# Designing a minibinder against a Delftia VOC family protein

The target was a VOC family protein from Delftia, or possibly one domain of it.

Target sequence: MIRVPIFVKDINIALDFYCKKLPFKLSHEINENSKYFSIEGISSNYSIQVSERNEEKWDAILADRSYWVQFYKADVWDLYKKISGKIPEHDGPAEKTPNGHIYGIHECPGGAYASIYDPFGTRLDFFEW

Starting 68-residue minibinder: VVYVIDGDDDYSISISIIEEDDGYKITMKNVTKEEAEEFIKDIVDDDDYEIEYEEDGDIITSYIIPKN

Computed backbone of the complex, before any changes:
Amino acid sequence: MIRVPIFVKDINIALDFYCKKLPFKLSHEINENSKYFSIEGISSNYSIQVSERNEEKWDAILADRSYWVQFYKADVWDLYKKISGKIPEHDGPAEKTPNGHIYGIHECPGGAYASIYDPFGTRLDFFEW
Amino acid sequence: VVYVIDGDDDYSISISIIEEDDGYKITMKNVTKEEAEEFIKDIVDDDDYEIEYEEDGDIITSYIIPKN
């Protein structure tokens, strides 16, 4: 099984974002001293590991919004319904989003897609195809 | 058809999760092959997957393919 990494600067802010604002489910119990947590992916064939990391190289990548995780075969409108009102929306691509937000939802010939920034600069894309 | 959101960054990492057969595609820009291999090694269990690398200028694409 592949483990998809997401790097964050504050594990508690990340836990709130991924498991309370976004509808991801924790795959294990966590304690007060945890510096990482795992969430279930869209399918059972992979997991996502959110880890606290404070390295200068990663800070630059995240600040430039150059780290993207792309999920295919997603129920995009169901996701949008669940997160609308919990995460602010921001028009347009490539904007800095220090508090996390929905970057956009778009219709294409192949289906809809949605893009979301987490509070640390990771971009999450969800495609219906 | 794979939708790709175009980025114009000097260094970027895109992880595409492919639902079929647990295959994965990881695209890395402005890194050496050695740097890409180190990153992939932390993500993938070599016992369960074959890893193929393609280099195209500044872009290294890793295809992570389930073994039989």

The site centred on target residues S66 to Q70, whose backbone paired with the binder's first strand. The binder's helix lay against the target's N-terminal segment and W58, while its second strand reached the target loop containing N45 and Y46. All structures and binding outcomes here were computed, and none came from an assay.

## 1. I43M

On this prediction, I43M would make binding much stronger than in the starting design. In the binder's helix, I43 had touched target I2 and P5. Methionine kept the backbone hydrogen bond to target R3 and lay along R3, V4 and P5, suggesting that a long, flexible, nonpolar chain suited this surface. The pose also shifted, moving binder I13 from target W58 to I61 and L62. The mutant was carried forward as the best design so far.

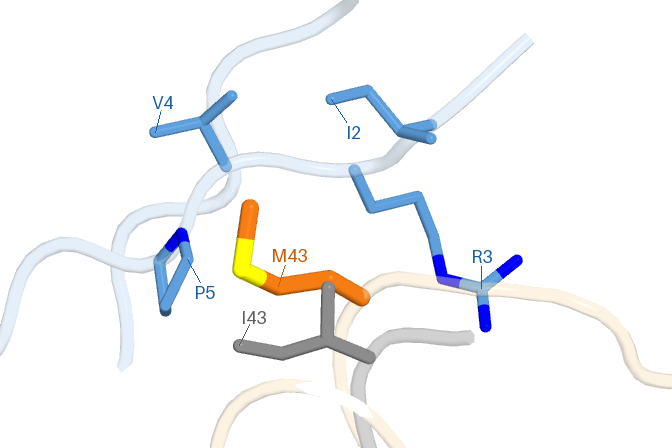
I43M beside target I2, R3, V4 and P5, with the old side chain gray, the new one orange and target residues blue. Here and below, any dashes link polar atoms that lie close in one sampled model; the description keeps to bonds found in a majority of the models.

## 2. F39T

Carrying F39T, the modelled complex appeared far less stable than the best design so far. The binder's F39 ring had reached from the helix to target P5, W58, I61 and Y67. Threonine made no lasting contact, probably because it was too small to reach this hydrophobic patch.

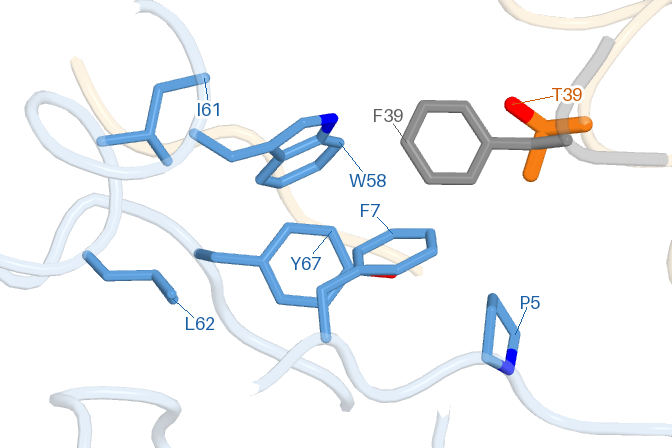
F39T with target P5, F7, W58, I61, L62 and Y67.

## 3. I17T

Swapping in I17T was predicted to leave a much weaker binder. On the binder's first strand, I17 had rested against target V4 and F71, with backbone hydrogen bonds to Q70 and Y72. The mutant could not be placed reliably, so the loss of nonpolar surface was only a plausible cause.

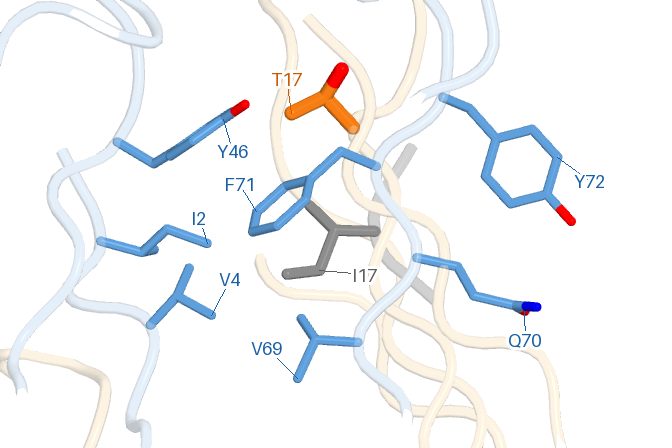
I17T laid onto the earlier design's pose, near target V4, Q70, F71 and Y72.

## 4. I15Y

For I15Y, the predicted outcome was a large loss of affinity. Binder I15 had touched target Y67 and paired its backbone with W68 and Q70. Tyrosine hydrogen-bonded to Y67, but that backbone pairing disappeared and the pose moved. The ring may have been too bulky for the middle of the paired strand.

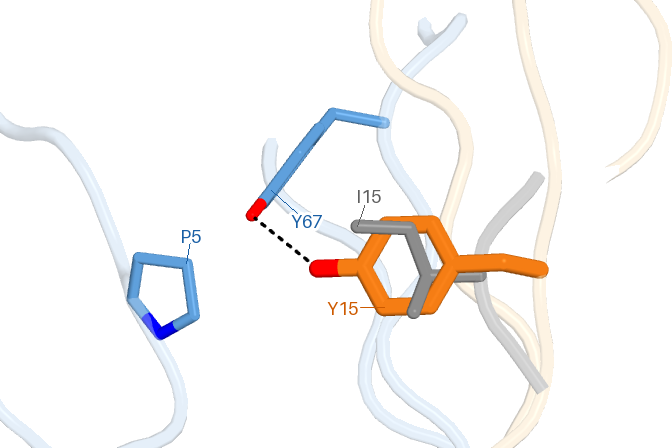
I15Y near target P5 and Y67, with the old binder laid onto the new pose.

## 5. I13V

Were the binder to take on I13V, the expected result would be essentially unchanged binding. At the start of the first strand, valine kept the backbone bonds to target S66 and W68 and the contact with L62, but gave up I61, R65 and Y67. The salt bridge to target K57 passed from binder E38 to D42. A smaller branched side chain apparently sufficed, though the mutation was not adopted.

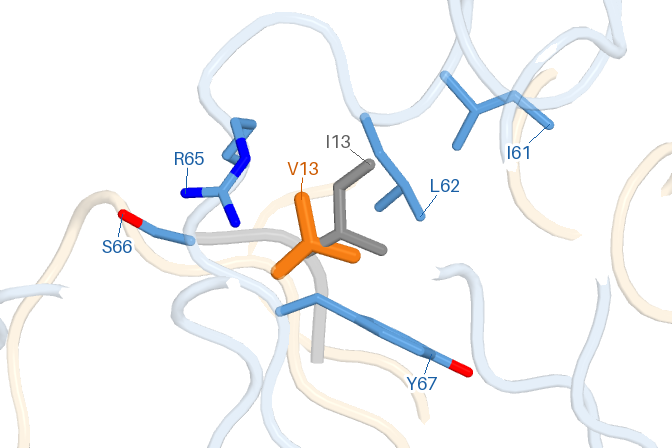
I13V with target I61, L62, R65, S66 and Y67.

## 6. I15F

As modelled, I15F would make binding much weaker. Unlike tyrosine, phenylalanine preserved the strand's backbone bonds to target W68 and Q70, yet it lost isoleucine's contact with Y67. Backbone pairing alone therefore seemed insufficient without a side chain that fitted.

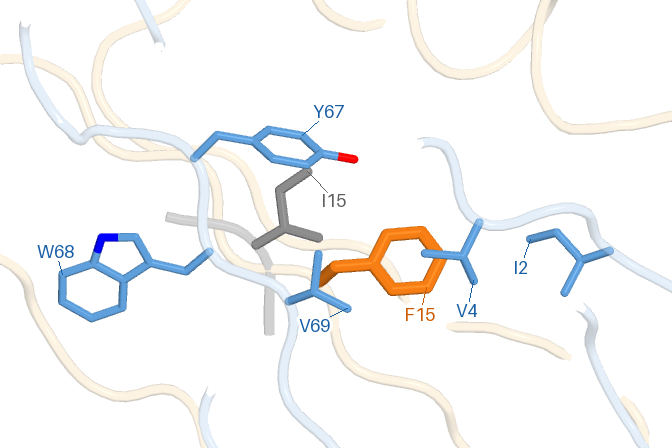
I15F with target V4, Y67, W68 and V69.

## 7. M43Q

With M43Q, the computed complex looked far less stable than the best design so far. Binder M43 had covered target R3, V4 and P5, whereas the mutant gave no dependable pose. Glutamine is similar in length to methionine, which pointed to its polar amide as the likely problem.

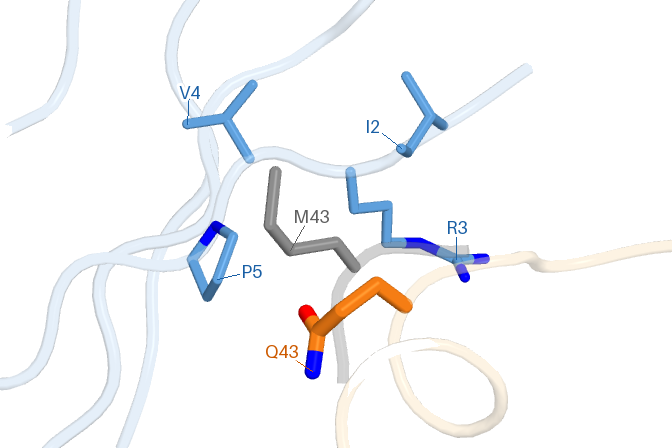
M43Q with target I2, R3, V4 and P5.

## 8. Y24I

Introducing Y24I was expected to yield a weaker binder. On the binder's second strand, Y24 had touched target I2 and N45 and hydrogen-bonded to the N45 backbone. Isoleucine contacted both, plus target Y46, but had no hydroxyl for that bond. This may have outweighed new salt bridges from binder D42 and D45 to target K57 and R3.

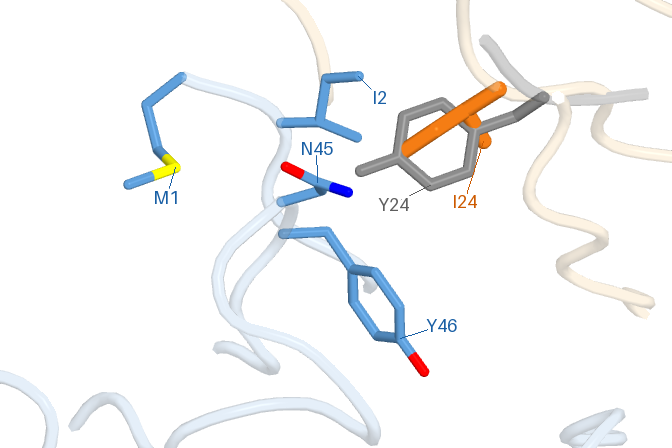
Y24I with target M1, I2, N45 and Y46.

## 9. M43V

The prediction for M43V was a steep drop in affinity. No trustworthy arrangement of the complex emerged. Valine is nonpolar but short and less suited to helices, so it may have been unable to span target R3 to P5 as methionine had.

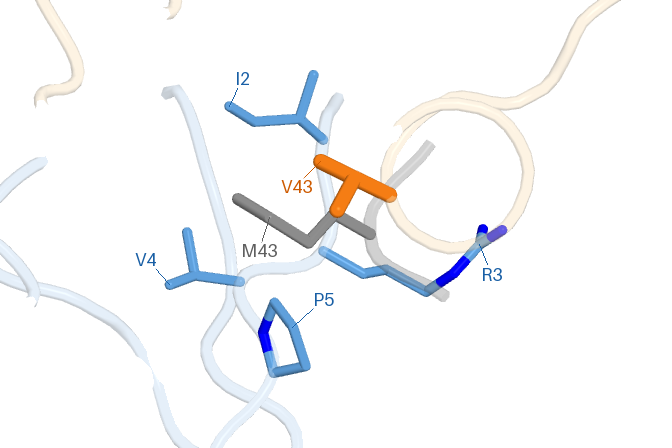
M43V with target I2, R3, V4 and P5.

## 10. I40P

If the binder took on I40P, the modelled result would be a large loss of binding. Neither residue at this helix position made steady contact with the target. Proline probably acted by distorting the helix that carried binder F39 and M43. The pose shifted, and binder I5, S12 and I18 lost contact with target Y113, S66 and Y72, respectively.

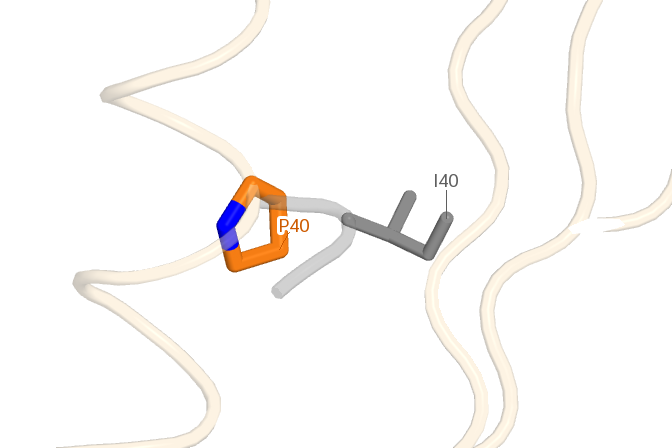
I40P, with no target residue near enough to be drawn.

## 11. M43D

By this prediction, M43D would weaken binding greatly. The mutant's placement was too uncertain for its contacts to be read. A short, charged side chain was presumably a poor substitute for methionine against nonpolar target V4 and P5, even with R3 nearby.

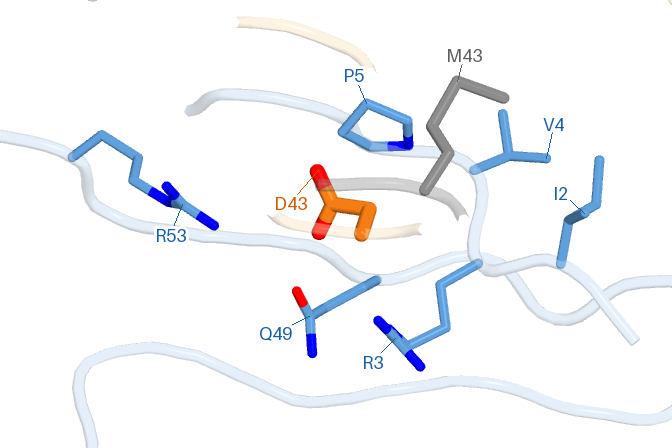
M43D laid onto the earlier design's pose, near target R3, V4, P5 and R53.

## 12. E19L

Bearing E19L, the predicted complex appeared less stable than the best design so far. On the binder's first strand, E19 had hydrogen-bonded to target N45. Leucine instead leaned against target K73 in a shifted pose, and binder S12 and I13 lost contact with target W68 and L62. The polar link may have helped hold the strand in place.

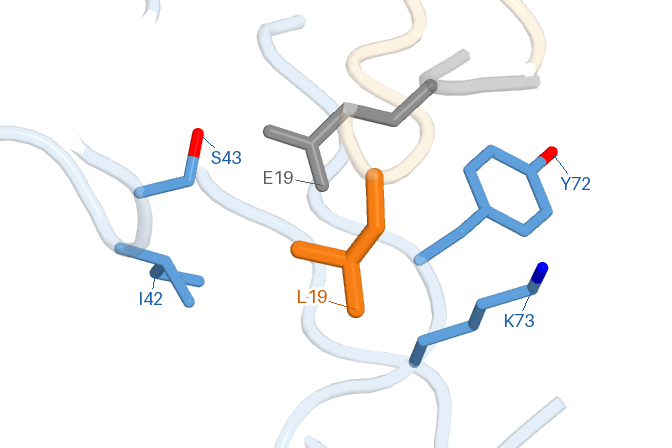
E19L near target I42, S43, Y72 and K73, with the old binder laid onto the new pose.

## 13. I17L

Substituting I17L was computed to leave a far weaker binder. Leucine still met target F71, but exchanged V4 for Y46 and lost the backbone bond to Y72 as the pose moved. Together with I17T, this suggested that the strand position needed both isoleucine's nonpolar character and its shape.

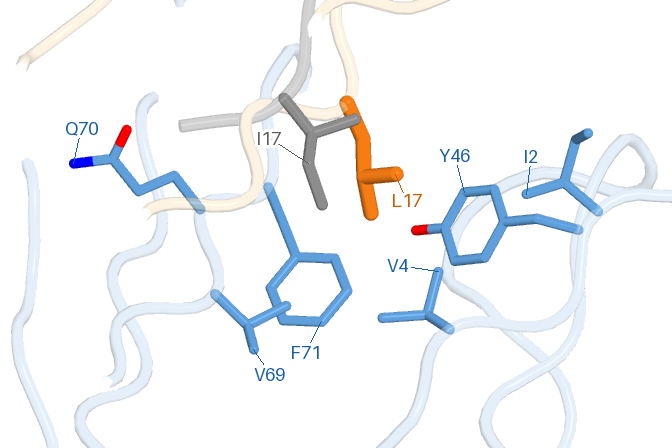
I17L with target V4, Y46, Q70 and F71.

## 14. S12I

For S12I, the computed outcome was a major loss of affinity. In the loop before the binder's first strand, S12 had touched target S66 and W68, while isoleucine touched I61 and S66. Binder I13 lost target L62 and R65, and binder N30 lost its bond to R65. The added bulk may have unsettled these nearby contacts.

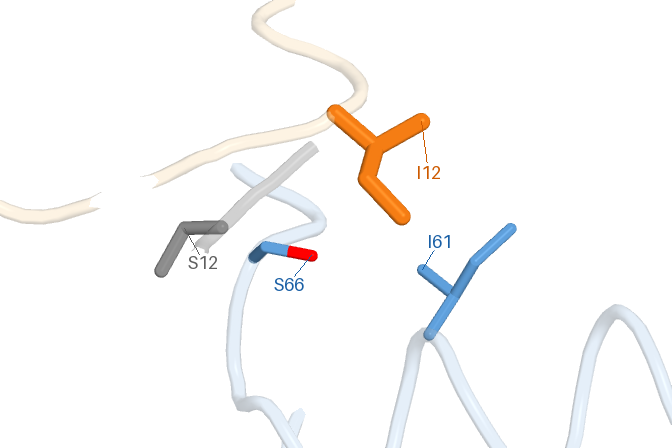
S12I near target I61 and S66, with the old binder laid onto the new pose.

## 15. S14Q

Were the binder to acquire S14Q, the predicted result would be improved binding. On the binder's first strand, S14 had only grazed target W68 and Q70. The longer glutamine settled against W68, plausibly covering more of its ring. Hydrogen bonds also appeared from binder D6 to target Y103 and from binder S16 to target Y72. This mutant, carrying I43M and S14Q, became the best design so far.

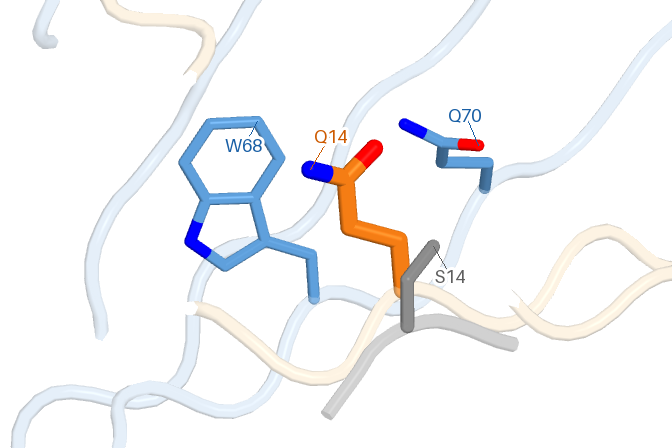
S14Q with target W68 and Q70.

## 16. Y24I

On this prediction, Y24I would also weaken binding with S14Q present. Isoleucine kept the contacts with target I2, N45 and Y46, but again lacked the hydrogen bond to the N45 backbone. The repeat supported a role for tyrosine's hydroxyl, although the bond from binder S16 to target Y72 vanished too.

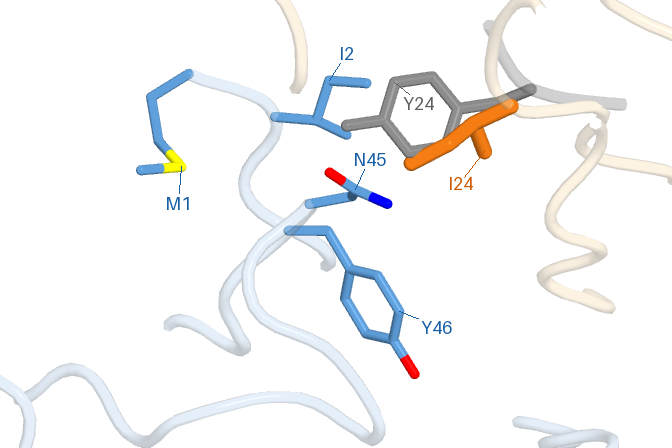
Y24I beside target M1, I2, N45 and Y46.

## 17. I15N

Carrying I15N, the modelled complex appeared much less stable than the best design so far. Asparagine retained the strand pairing and the contact with target Y67, and even hydrogen-bonded to it. Local contacts thus did not explain the result. Burying a polar amide may have been costly, and farther away binder Y3 lost its hold on target C108, P109 and G110.

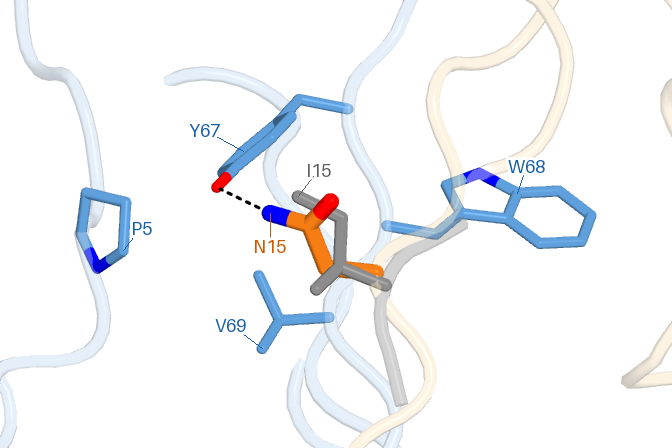
I15N with target P5, Y67, W68 and V69.

## 18. N30Y

Swapping in N30Y was predicted to give a much weaker binder. The backbone of binder loop residue N30 had hydrogen-bonded to target R65, whereas tyrosine found no steady partner on the target. The pose shifted, and binder Y3 parted from target C108 to G110. Asparagine may have supported a loop shape that tyrosine could not.

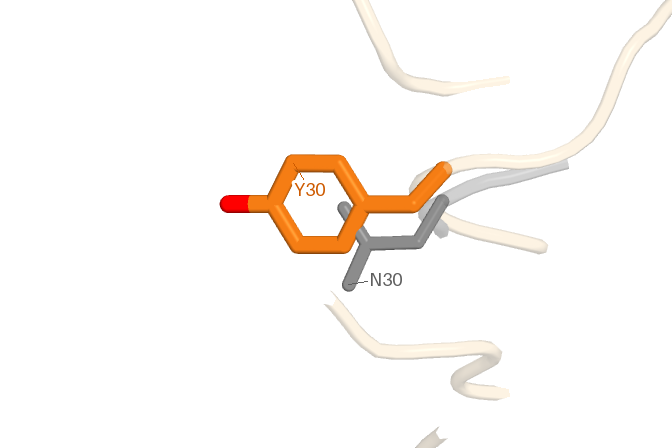
N30Y, with the old binder laid onto the new pose and no target residue close enough to draw.

## What the target wants from a binder

The best design overall carried I43M and S14Q and was predicted to bind far better than the start, with a confidently modelled interface.

Final sequence: VVYVIDGDDDYSIQISIIEEDDGYKITMKNVTKEEAEEFIKDMVDDDDYEIEYEEDGDIITSYIIPKN

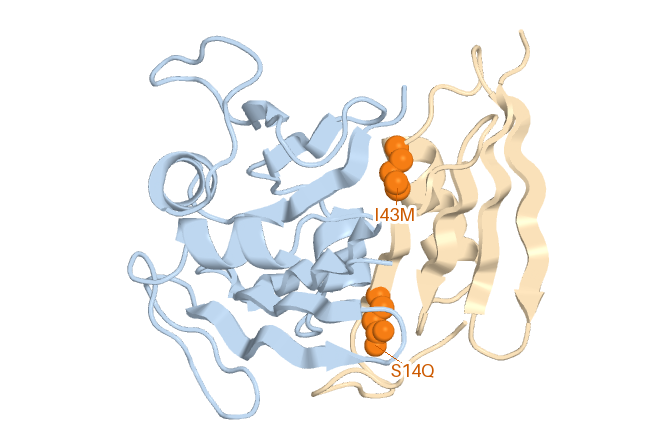
The whole final complex, with the target pale blue, the binder pale orange and side chains that differ from the start as orange spheres.

The predictions favored a binder strand paired with target S66 to Q70, with isoleucine at binder positions 15 and 17 and either isoleucine or valine at 13. In the helix, they favored aromatic F39 against the target's W58 patch and long, nonpolar M43 along target R3 to P5. Around this core, they preferred polar binder residues: a small S12, Q14 against target W68, E19 and Y24 hydrogen-bonding to target N45, and N30 beside target R65.

They argued against aromatic or polar side chains at binder position 15, threonine or leucine at 17, a small residue at 39, proline at 40, and short or polar residues at 43. Added bulk at 12 or 30 and aliphatic replacements at 19 or 24 were likewise predicted to cost affinity.